Interviewer: The target is the beta-lactamase hydrolase-like protein phosphatase-like domain-containing protein.

Target sequence: MFRTLDDGLLVSPQITTADVAEAARLGVKLIINNRPEGEEPGQPSGDEIAAAAAGHGIAYVAIPVTHAGFSMPQLDATIDAIAAAQGPILAYCRSGTRSTLLWALARAKQGDAPDDLAGKAAEAGYDLSPIRVMLDSLSAR

Starting antibody Fv, numbered sequentially along each chain: VH: EVQLQQSGAELVKPGASVKLSCTSSGFTNTLNLYQWVKQRPEEGLEWIGRILHSNSKVKYDPKFQGKATITVDTSSNTAYLQLNSLTSEDTALYYCTRIIPGDDTLYLYWGQGTLVTVSA VL: DIQMTQSPASLSASVGETVTITCRASGNIKGAVSWFQQKQGKSPQLLVYSASKLADGVPSRFSGSGSGTQYSLKINSLQPEDFGTYYCQHDYSKVATFGGGTKLEIK

Folding the sequences together gives this model.
């Protein structure tokens, strides 16, 4: 269900309120919602997930990412959210792909090596090749 | 929808410099890269370099180090290629490209090309 | 820097045939290969990125494959509109490099 992307960071497809309860049992302290509202009929709203998270003492932040691409404010918000987290993080979108890609972009901006990021993403079942040129450009320092 | 409009043809003398521009329309807030590519008449493609829009970080092919300078103006969404100390070897069509990575695809756009002719 | 050796330099084939164009990198480029098509008098167009992923709108008769240092573009069931020049490019590490190109002529 939840896939380990990095130490203290899990990624998932769309979560339910039951999944929030499971995240609490696993010690998650922050949920990052990368999915825009209303992408599919029956999609749990961000407010519904946020309320469930609050009921378990889990912080919640929305950093929505559409299929049209990524922006620097999204990277910066992700960096800030990870730095402020009081424990393990669960990030989600529709399939986990956008959450994984945004995480990789944020880490590359912080100087992480693109090959290491690609390896971690691949172990979680995600392909970074669409953003590889960007990872290389962000991490060049 | 992204469109790339390059500046017009240049006729210049040896030893001069020229500055080419590439302006993109449409979406401007996306993490993206500009690249420049050279094509001499009847020859293949040569990658000159690229610039990351957000921080102006530039990489060059070693063959163009010192010859080419790539910059970006984020306020006008325009990338530039400056070519210095022009010689007949610099006569070519120069393309700009823009790369916008998506979550499941790569968007790569090409400008129409700018012809630079270096003639005594 | 990593060089790309593209072969063949030219190729003639009939409509309906299947052709393969290859690129060899001088070092492992971990699938960071793109393929472009350039028709006479036109800008190049992206066909394949990340070794095997088709760009949006590219017909499924095009396919890319390979790993490590060896990469190929395959065109099944050639159509008249497929003639032109094809380029591979790696974009691994610090710089990108194009292959020398393959001119495809349809008999």

Designer: Every structure and outcome here is predicted, and none rests on a binding measurement.

Interviewer: In the first round, is VH L33A favourable or unfavourable for binding?

Designer: Strongly unfavourable, by prediction. VH Leu33 rests against the target's Val133 and Met134, and with alanine no reliable binding arrangement emerges. A lone methyl group is probably too small to cover that hydrophobic patch.

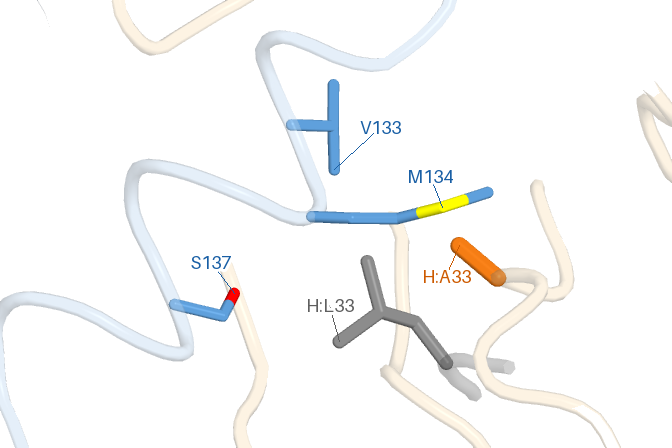
VH L33A near target Val133, Met134 and Ser137, with the old side chain gray, the new one orange and target residues blue. Here and below, any dashes link polar atoms that lie close in one sampled model; the text counts only contacts that most of the models share.

Interviewer: With VH L52F, would the binder hold on more firmly?

Designer: No, less firmly, the prediction says. Phenylalanine meets the same target residues as leucine, Met134, Ser137 and Leu138, and VH Thr30 gains contact with target Gly69. The contacts don't explain the loss, though the rigid ring may fit less comfortably.

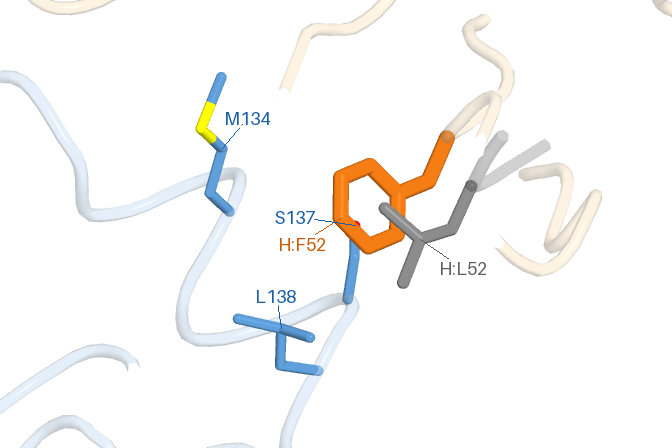
VH L52F beside target Met134, Ser137 and Leu138.

Interviewer: Does VH K57E + P101M + T105F reduce affinity?

Designer: Yes, predicted affinity falls. VH Glu57 removes a like-charge pairing with target Arg141 but gives up lysine's hydrogen bond to the Ala140 backbone. VH Met101 keeps proline's contact with target Ile131 but loses Met134, as does VH Leu52. VH Phe105 finds no lasting partner. Poorer coverage of Met134 may matter, but no single change can be blamed.

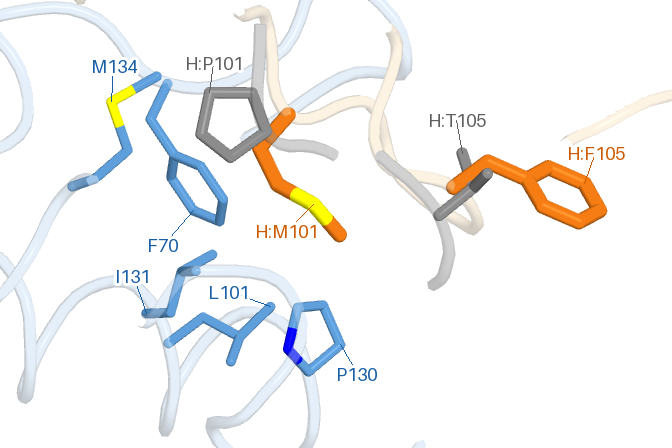
VH P101M + T105F with target Phe70, Leu101, Pro130, Ile131 and Met134.

Interviewer: Does the VH T30E variant lose affinity?

Designer: Yes, it is expected to. In CDR-H1, threonine grazes target Ala68 and Phe70, and glutamate only Phe70. VL Tyr49 gains target Pro130, while VH Leu52 loses Met134. A charge may be unwelcome beside this largely nonpolar loop.

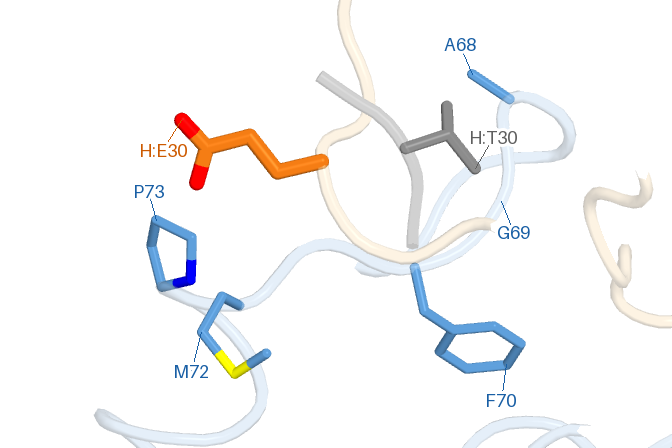
VH T30E near target Ala68, Gly69 and Phe70.

Interviewer: Does VH K57I + K59R + VL S50L give the target a stronger partner?

Designer: No, a weaker one, as modelled. VH Arg59 gains hydrogen bonds to the target backbone at Ala140 and Arg141, and VH His53 reaches Met72. But VH Ile57 loses the bond to Ala140, and VL Leu50 replaces hydrogen bonding to target Ser129 with simple contact. VH Leu31 and Asp103 also lose target Leu105 and Arg98, respectively. The gains apparently don't cover the losses.

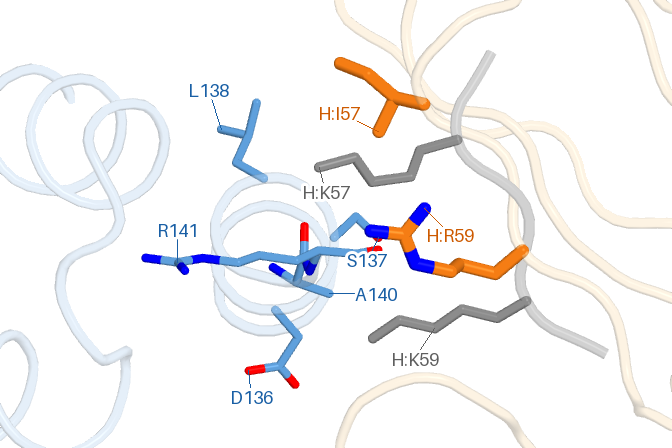
VH K57I + K59R beside target Asp136, Ser137, Leu138, Ala140 and Arg141.

Interviewer: Is VH T105E favourable or unfavourable?

Designer: Neither; the prediction looks neutral. Both side chains only skim target Pro130, so this CDR-H3 position seems peripheral. VH Thr30 picks up target Gly69, but the starting design remains the baseline.

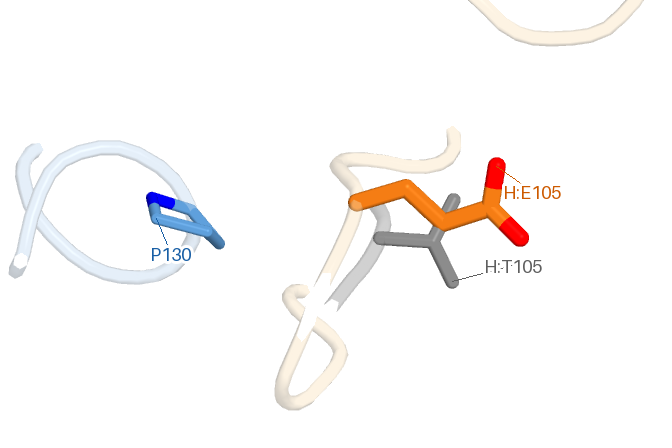
VH T105E near target Pro130.

Interviewer: Would VH L31M + I99F + VL Y92R hold the target more firmly?

Designer: No, far less firmly, by prediction. VH Leu31 makes a backbone hydrogen bond with target Phe70 and nestles among Phe70, Leu75, Leu105 and Met134. Methionine reaches Met72 but loses that bond and both leucines. VL Arg92 drops tyrosine's hydrogen bond to target Asp115, and VL Lys30 loses its salt bridge there. VH Phe99 adds contacts with target Pro130, Ile131 and Met134, and VH Pro101 with Phe70, but these seem poor compensation for disturbing two anchors.

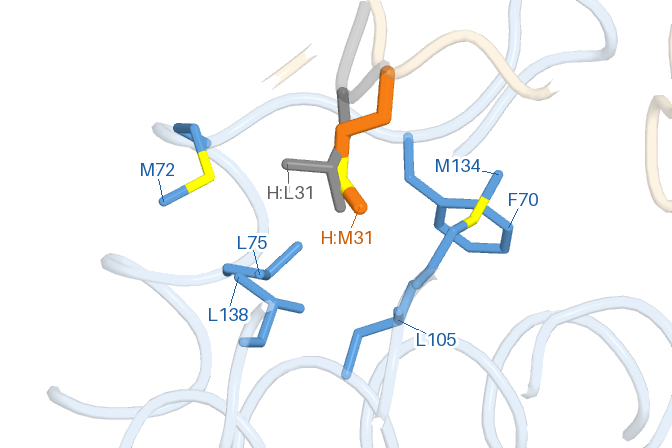
VH L31M among target Phe70, Met72, Leu75, Leu105, Met134 and Leu138.

Interviewer: Does VH T30V + VL A32V reduce affinity?

Designer: No, it raises predicted affinity and becomes the baseline. VH Val30 settles against target Gly69, where threonine only grazes the loop. VL Val32 reaches target Arg132, whereas alanine has no lasting contact, and VL Tyr92 sits closer against Asp115. Small nonpolar groups plausibly fill gaps, though the credit belongs to the pair.

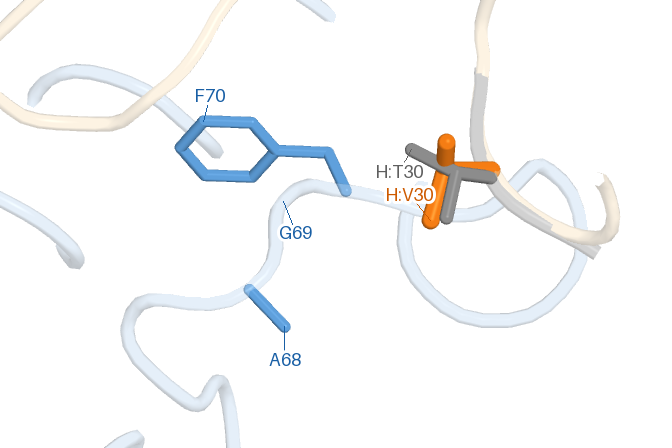
VH T30V beside target Ala68, Gly69 and Phe70.

Interviewer: Does the VH N29D + V30T + VL G31K variant lose affinity?

Designer: No, computed affinity is preserved, and the baseline stays. VH Asp29, like asparagine, just brushes target Ser71, and VL Lys31 brushes Ser129, where glycine has no steady partner. The restored VH Thr30 contacts target Gly69 and Phe70, which suggests valine isn't essential there.

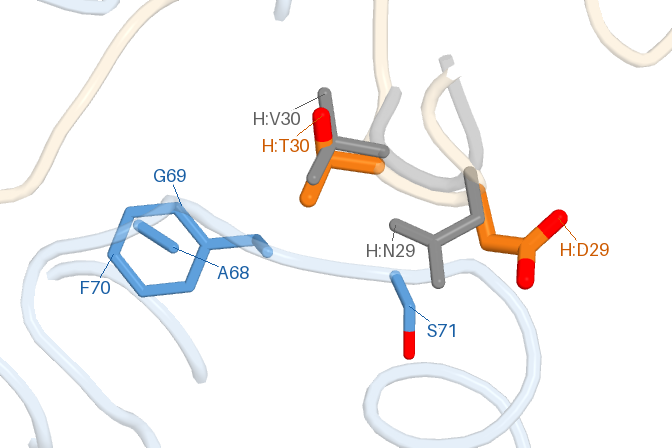
VH N29D + V30T along target Ala68, Gly69, Phe70 and Ser71.

Interviewer: On this baseline, does VH T105E make a stronger partner?

Designer: No, an equivalent one is predicted, so it isn't kept. Threonine's faint contact with target Pro130 disappears, and glutamate finds nothing to replace it. The position again seems to contribute little.

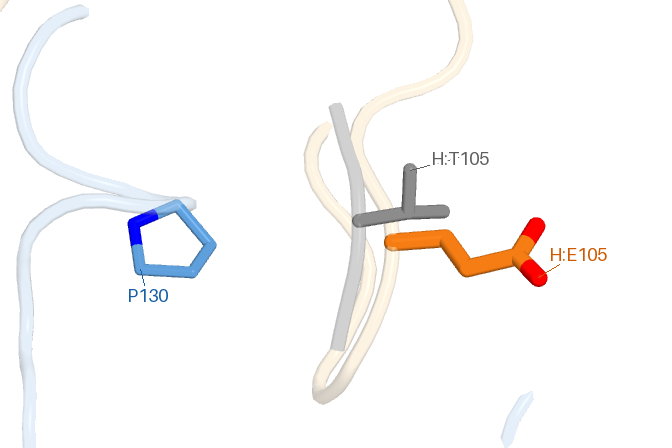
VH T105E with target Pro130.

Interviewer: Is VH L52K favourable or unfavourable?

Designer: Strongly unfavourable in the prediction. Lysine touches target Ser137 and hydrogen bonds to its backbone, but abandons leucine's contacts with Met134 and Leu138. VL Tyr92 also lets go of target Asp115. A charged group appears to be a poor substitute on this hydrophobic surface.

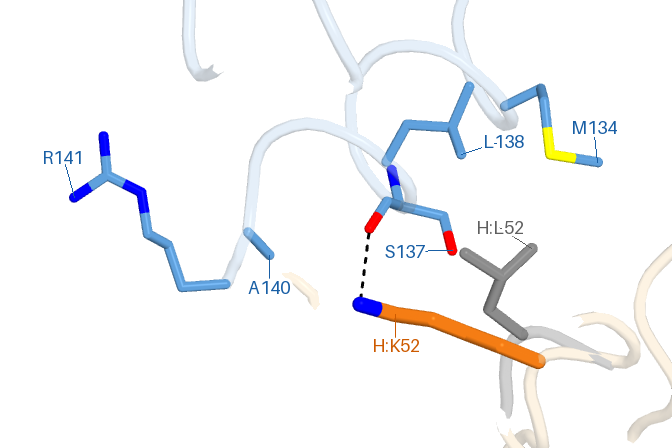
VH L52K near target Met134, Ser137, Leu138, Ala140 and Arg141.

Interviewer: With VH P101F, would the hold be firmer?

Designer: No, it is modelled as about the same, and proline stays. The ring keeps target Ile131 and adds Phe70, Leu101 and Pro130. VH Arg50, Lys57 and Asp103 gain hydrogen bonds to target Ser137, Leu138 and His67, respectively. However, VH positions 31, 52 and 101 all lose target Met134, and VH Leu31 loses Ser71. It looks like an even trade.

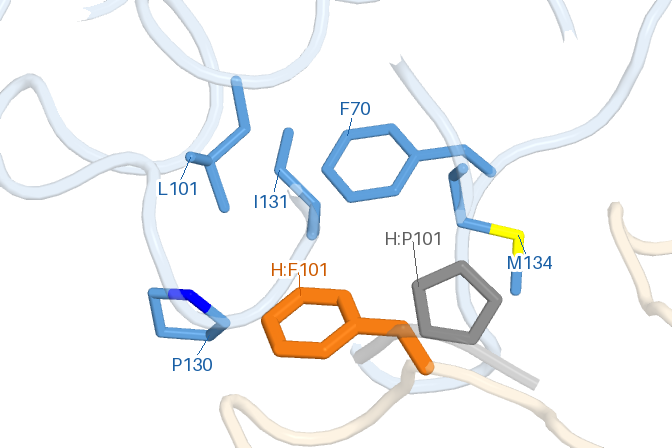
VH P101F among target Phe70, Leu101, Pro130, Ile131 and Met134.

Interviewer: Does VH L33V + K57N + VL K53R reduce affinity?

Designer: No, predicted affinity rises, making this the baseline. VH Val33 gives up target Val133 but keeps Met134. VH Asn57 exchanges lysine's bond to target Ala140 for hydrogen bonds to the Ser137 and Leu138 backbone, which suit a short, neutral amide. VL Arg53 keeps the salt bridge to target Asp127 and adds contact with Pro130. VH Arg50 also bonds to target Ser137. Which change helps most is unresolved.

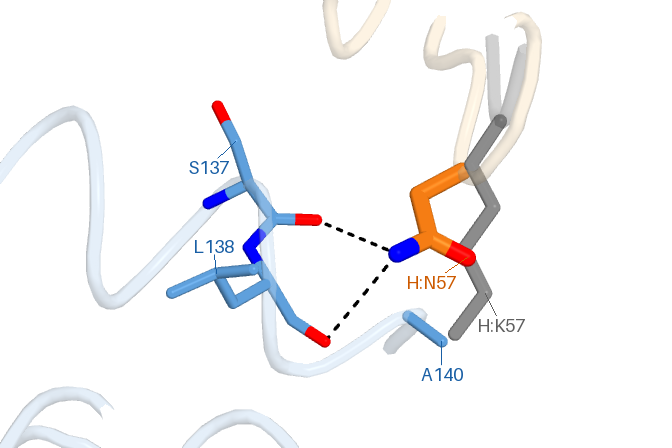
VH K57N beside target Ser137, Leu138 and Ala140.

Interviewer: Does the VH L31S + N57K + VL R53Y variant lose affinity?

Designer: Yes, a large loss is predicted, with no dependable placement on the target. Small, polar serine replaces VH Leu31 in the hydrophobic cluster around target Phe70. VH Asn57's backbone-binding amide goes, and VL Tyr53 has no charge to pair with target Asp127. Losing leucine may be the most costly, since lysine at VH 57 is tolerated in earlier baselines, but the effects aren't separated.

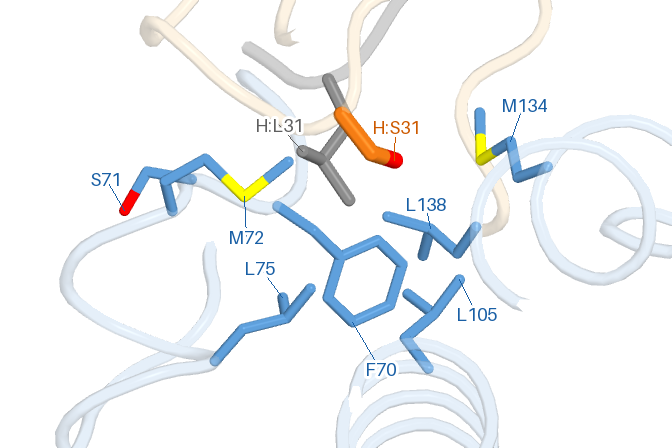
VH L31S among target Phe70, Ser71, Met72, Leu75, Leu105, Met134 and Leu138.

Interviewer: Does VH G102S give the target a stronger partner?

Designer: Yes, a stronger one by prediction, and it becomes the baseline. Glycine only lightly meets target Phe70, Leu101 and Ile131. Serine hydrogen bonds to the backbone of target His67, and VH Asp104 comes to rest against that histidine. This change stands alone, so the gain is its own, probably because a small hydroxyl ties CDR-H3 to the target loop.

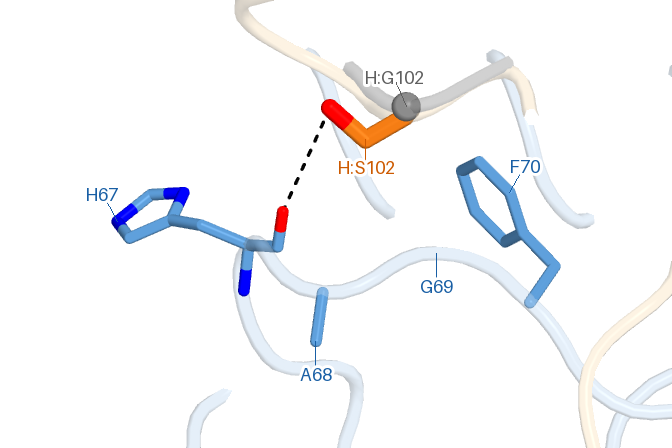
VH G102S beside target His67, Ala68, Gly69 and Phe70.

Interviewer: Is VL D91H favourable or unfavourable?

Designer: Neither; it is predicted to be neutral, so aspartate stays. Both residues lie against target Val133. VH Tyr107 gains a hydrogen bond to the target's His67 backbone and contact with Ala68, and VH Leu52 gains Ser137. Meanwhile, VH Asn57 loses its bonds to the target backbone and VH Leu31 loses Met72. These shifts seem to cancel.

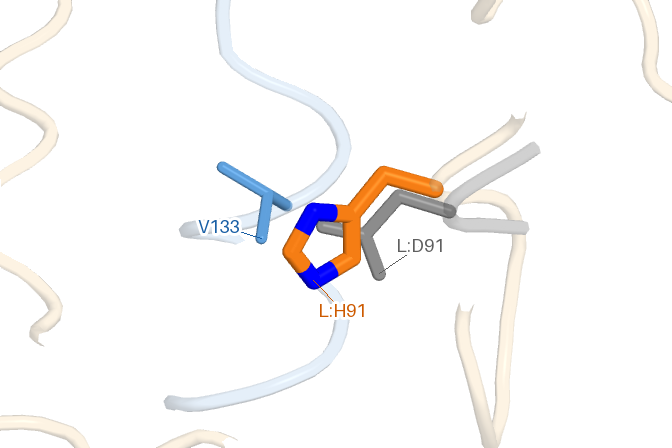
VL D91H against target Val133.

Interviewer: Which design is best overall?

Designer: The one carrying VH T30V + L33V + K57N + G102S and VL A32V + K53R. It is predicted to bind far better than the start, with a confidently modelled interface.

Its sequence: VH: EVQLQQSGAELVKPGASVKLSCTSSGFTNVLNVYQWVKQRPEEGLEWIGRILHSNSNVKYDPKFQGKATITVDTSSNTAYLQLNSLTSEDTALYYCTRIIPSDDTLYLYWGQGTLVTVSA VL: DIQMTQSPASLSASVGETVTITCRASGNIKGVVSWFQQKQGKSPQLLVYSASRLADGVPSRFSGSGSGTQYSLKINSLQPEDFGTYYCQHDYSKVATFGGGTKLEIK

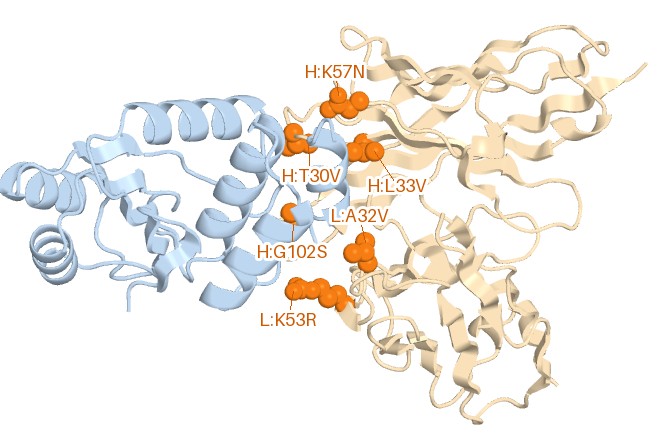
The final complex, with the target pale blue, the binder pale orange and side chains that differ from the start as orange spheres.

Interviewer: What does this target want from a binder?

Designer: The predictions favour a hydrophobic centre. VH Leu31 fits among target Phe70, Met72, Leu75, Leu105 and Met134. VH Val33 and Pro101 also cover Met134, while VH Leu52 meets Leu138.

Around that centre, they favour well-placed polar groups: VH Ser102 and Asp103 at target His67, VH Arg50 and Asn57 around Ser137 and Leu138, and VL Ser50 at Ser129. Positive side chains at VL 30 and 53 pair with target Asp115 and Asp127. VL Tyr92 also bonds to Asp115 and joins VL Val32 against target Arg132.

They disfavour alanine at VH 33, lysine or phenylalanine at VH 52, and glutamate at VH 30. Both combinations that replace VH Leu31 fare far worse, so it is safest kept. Extra contacts bring no predicted benefit in the variants that give up established ones to make them.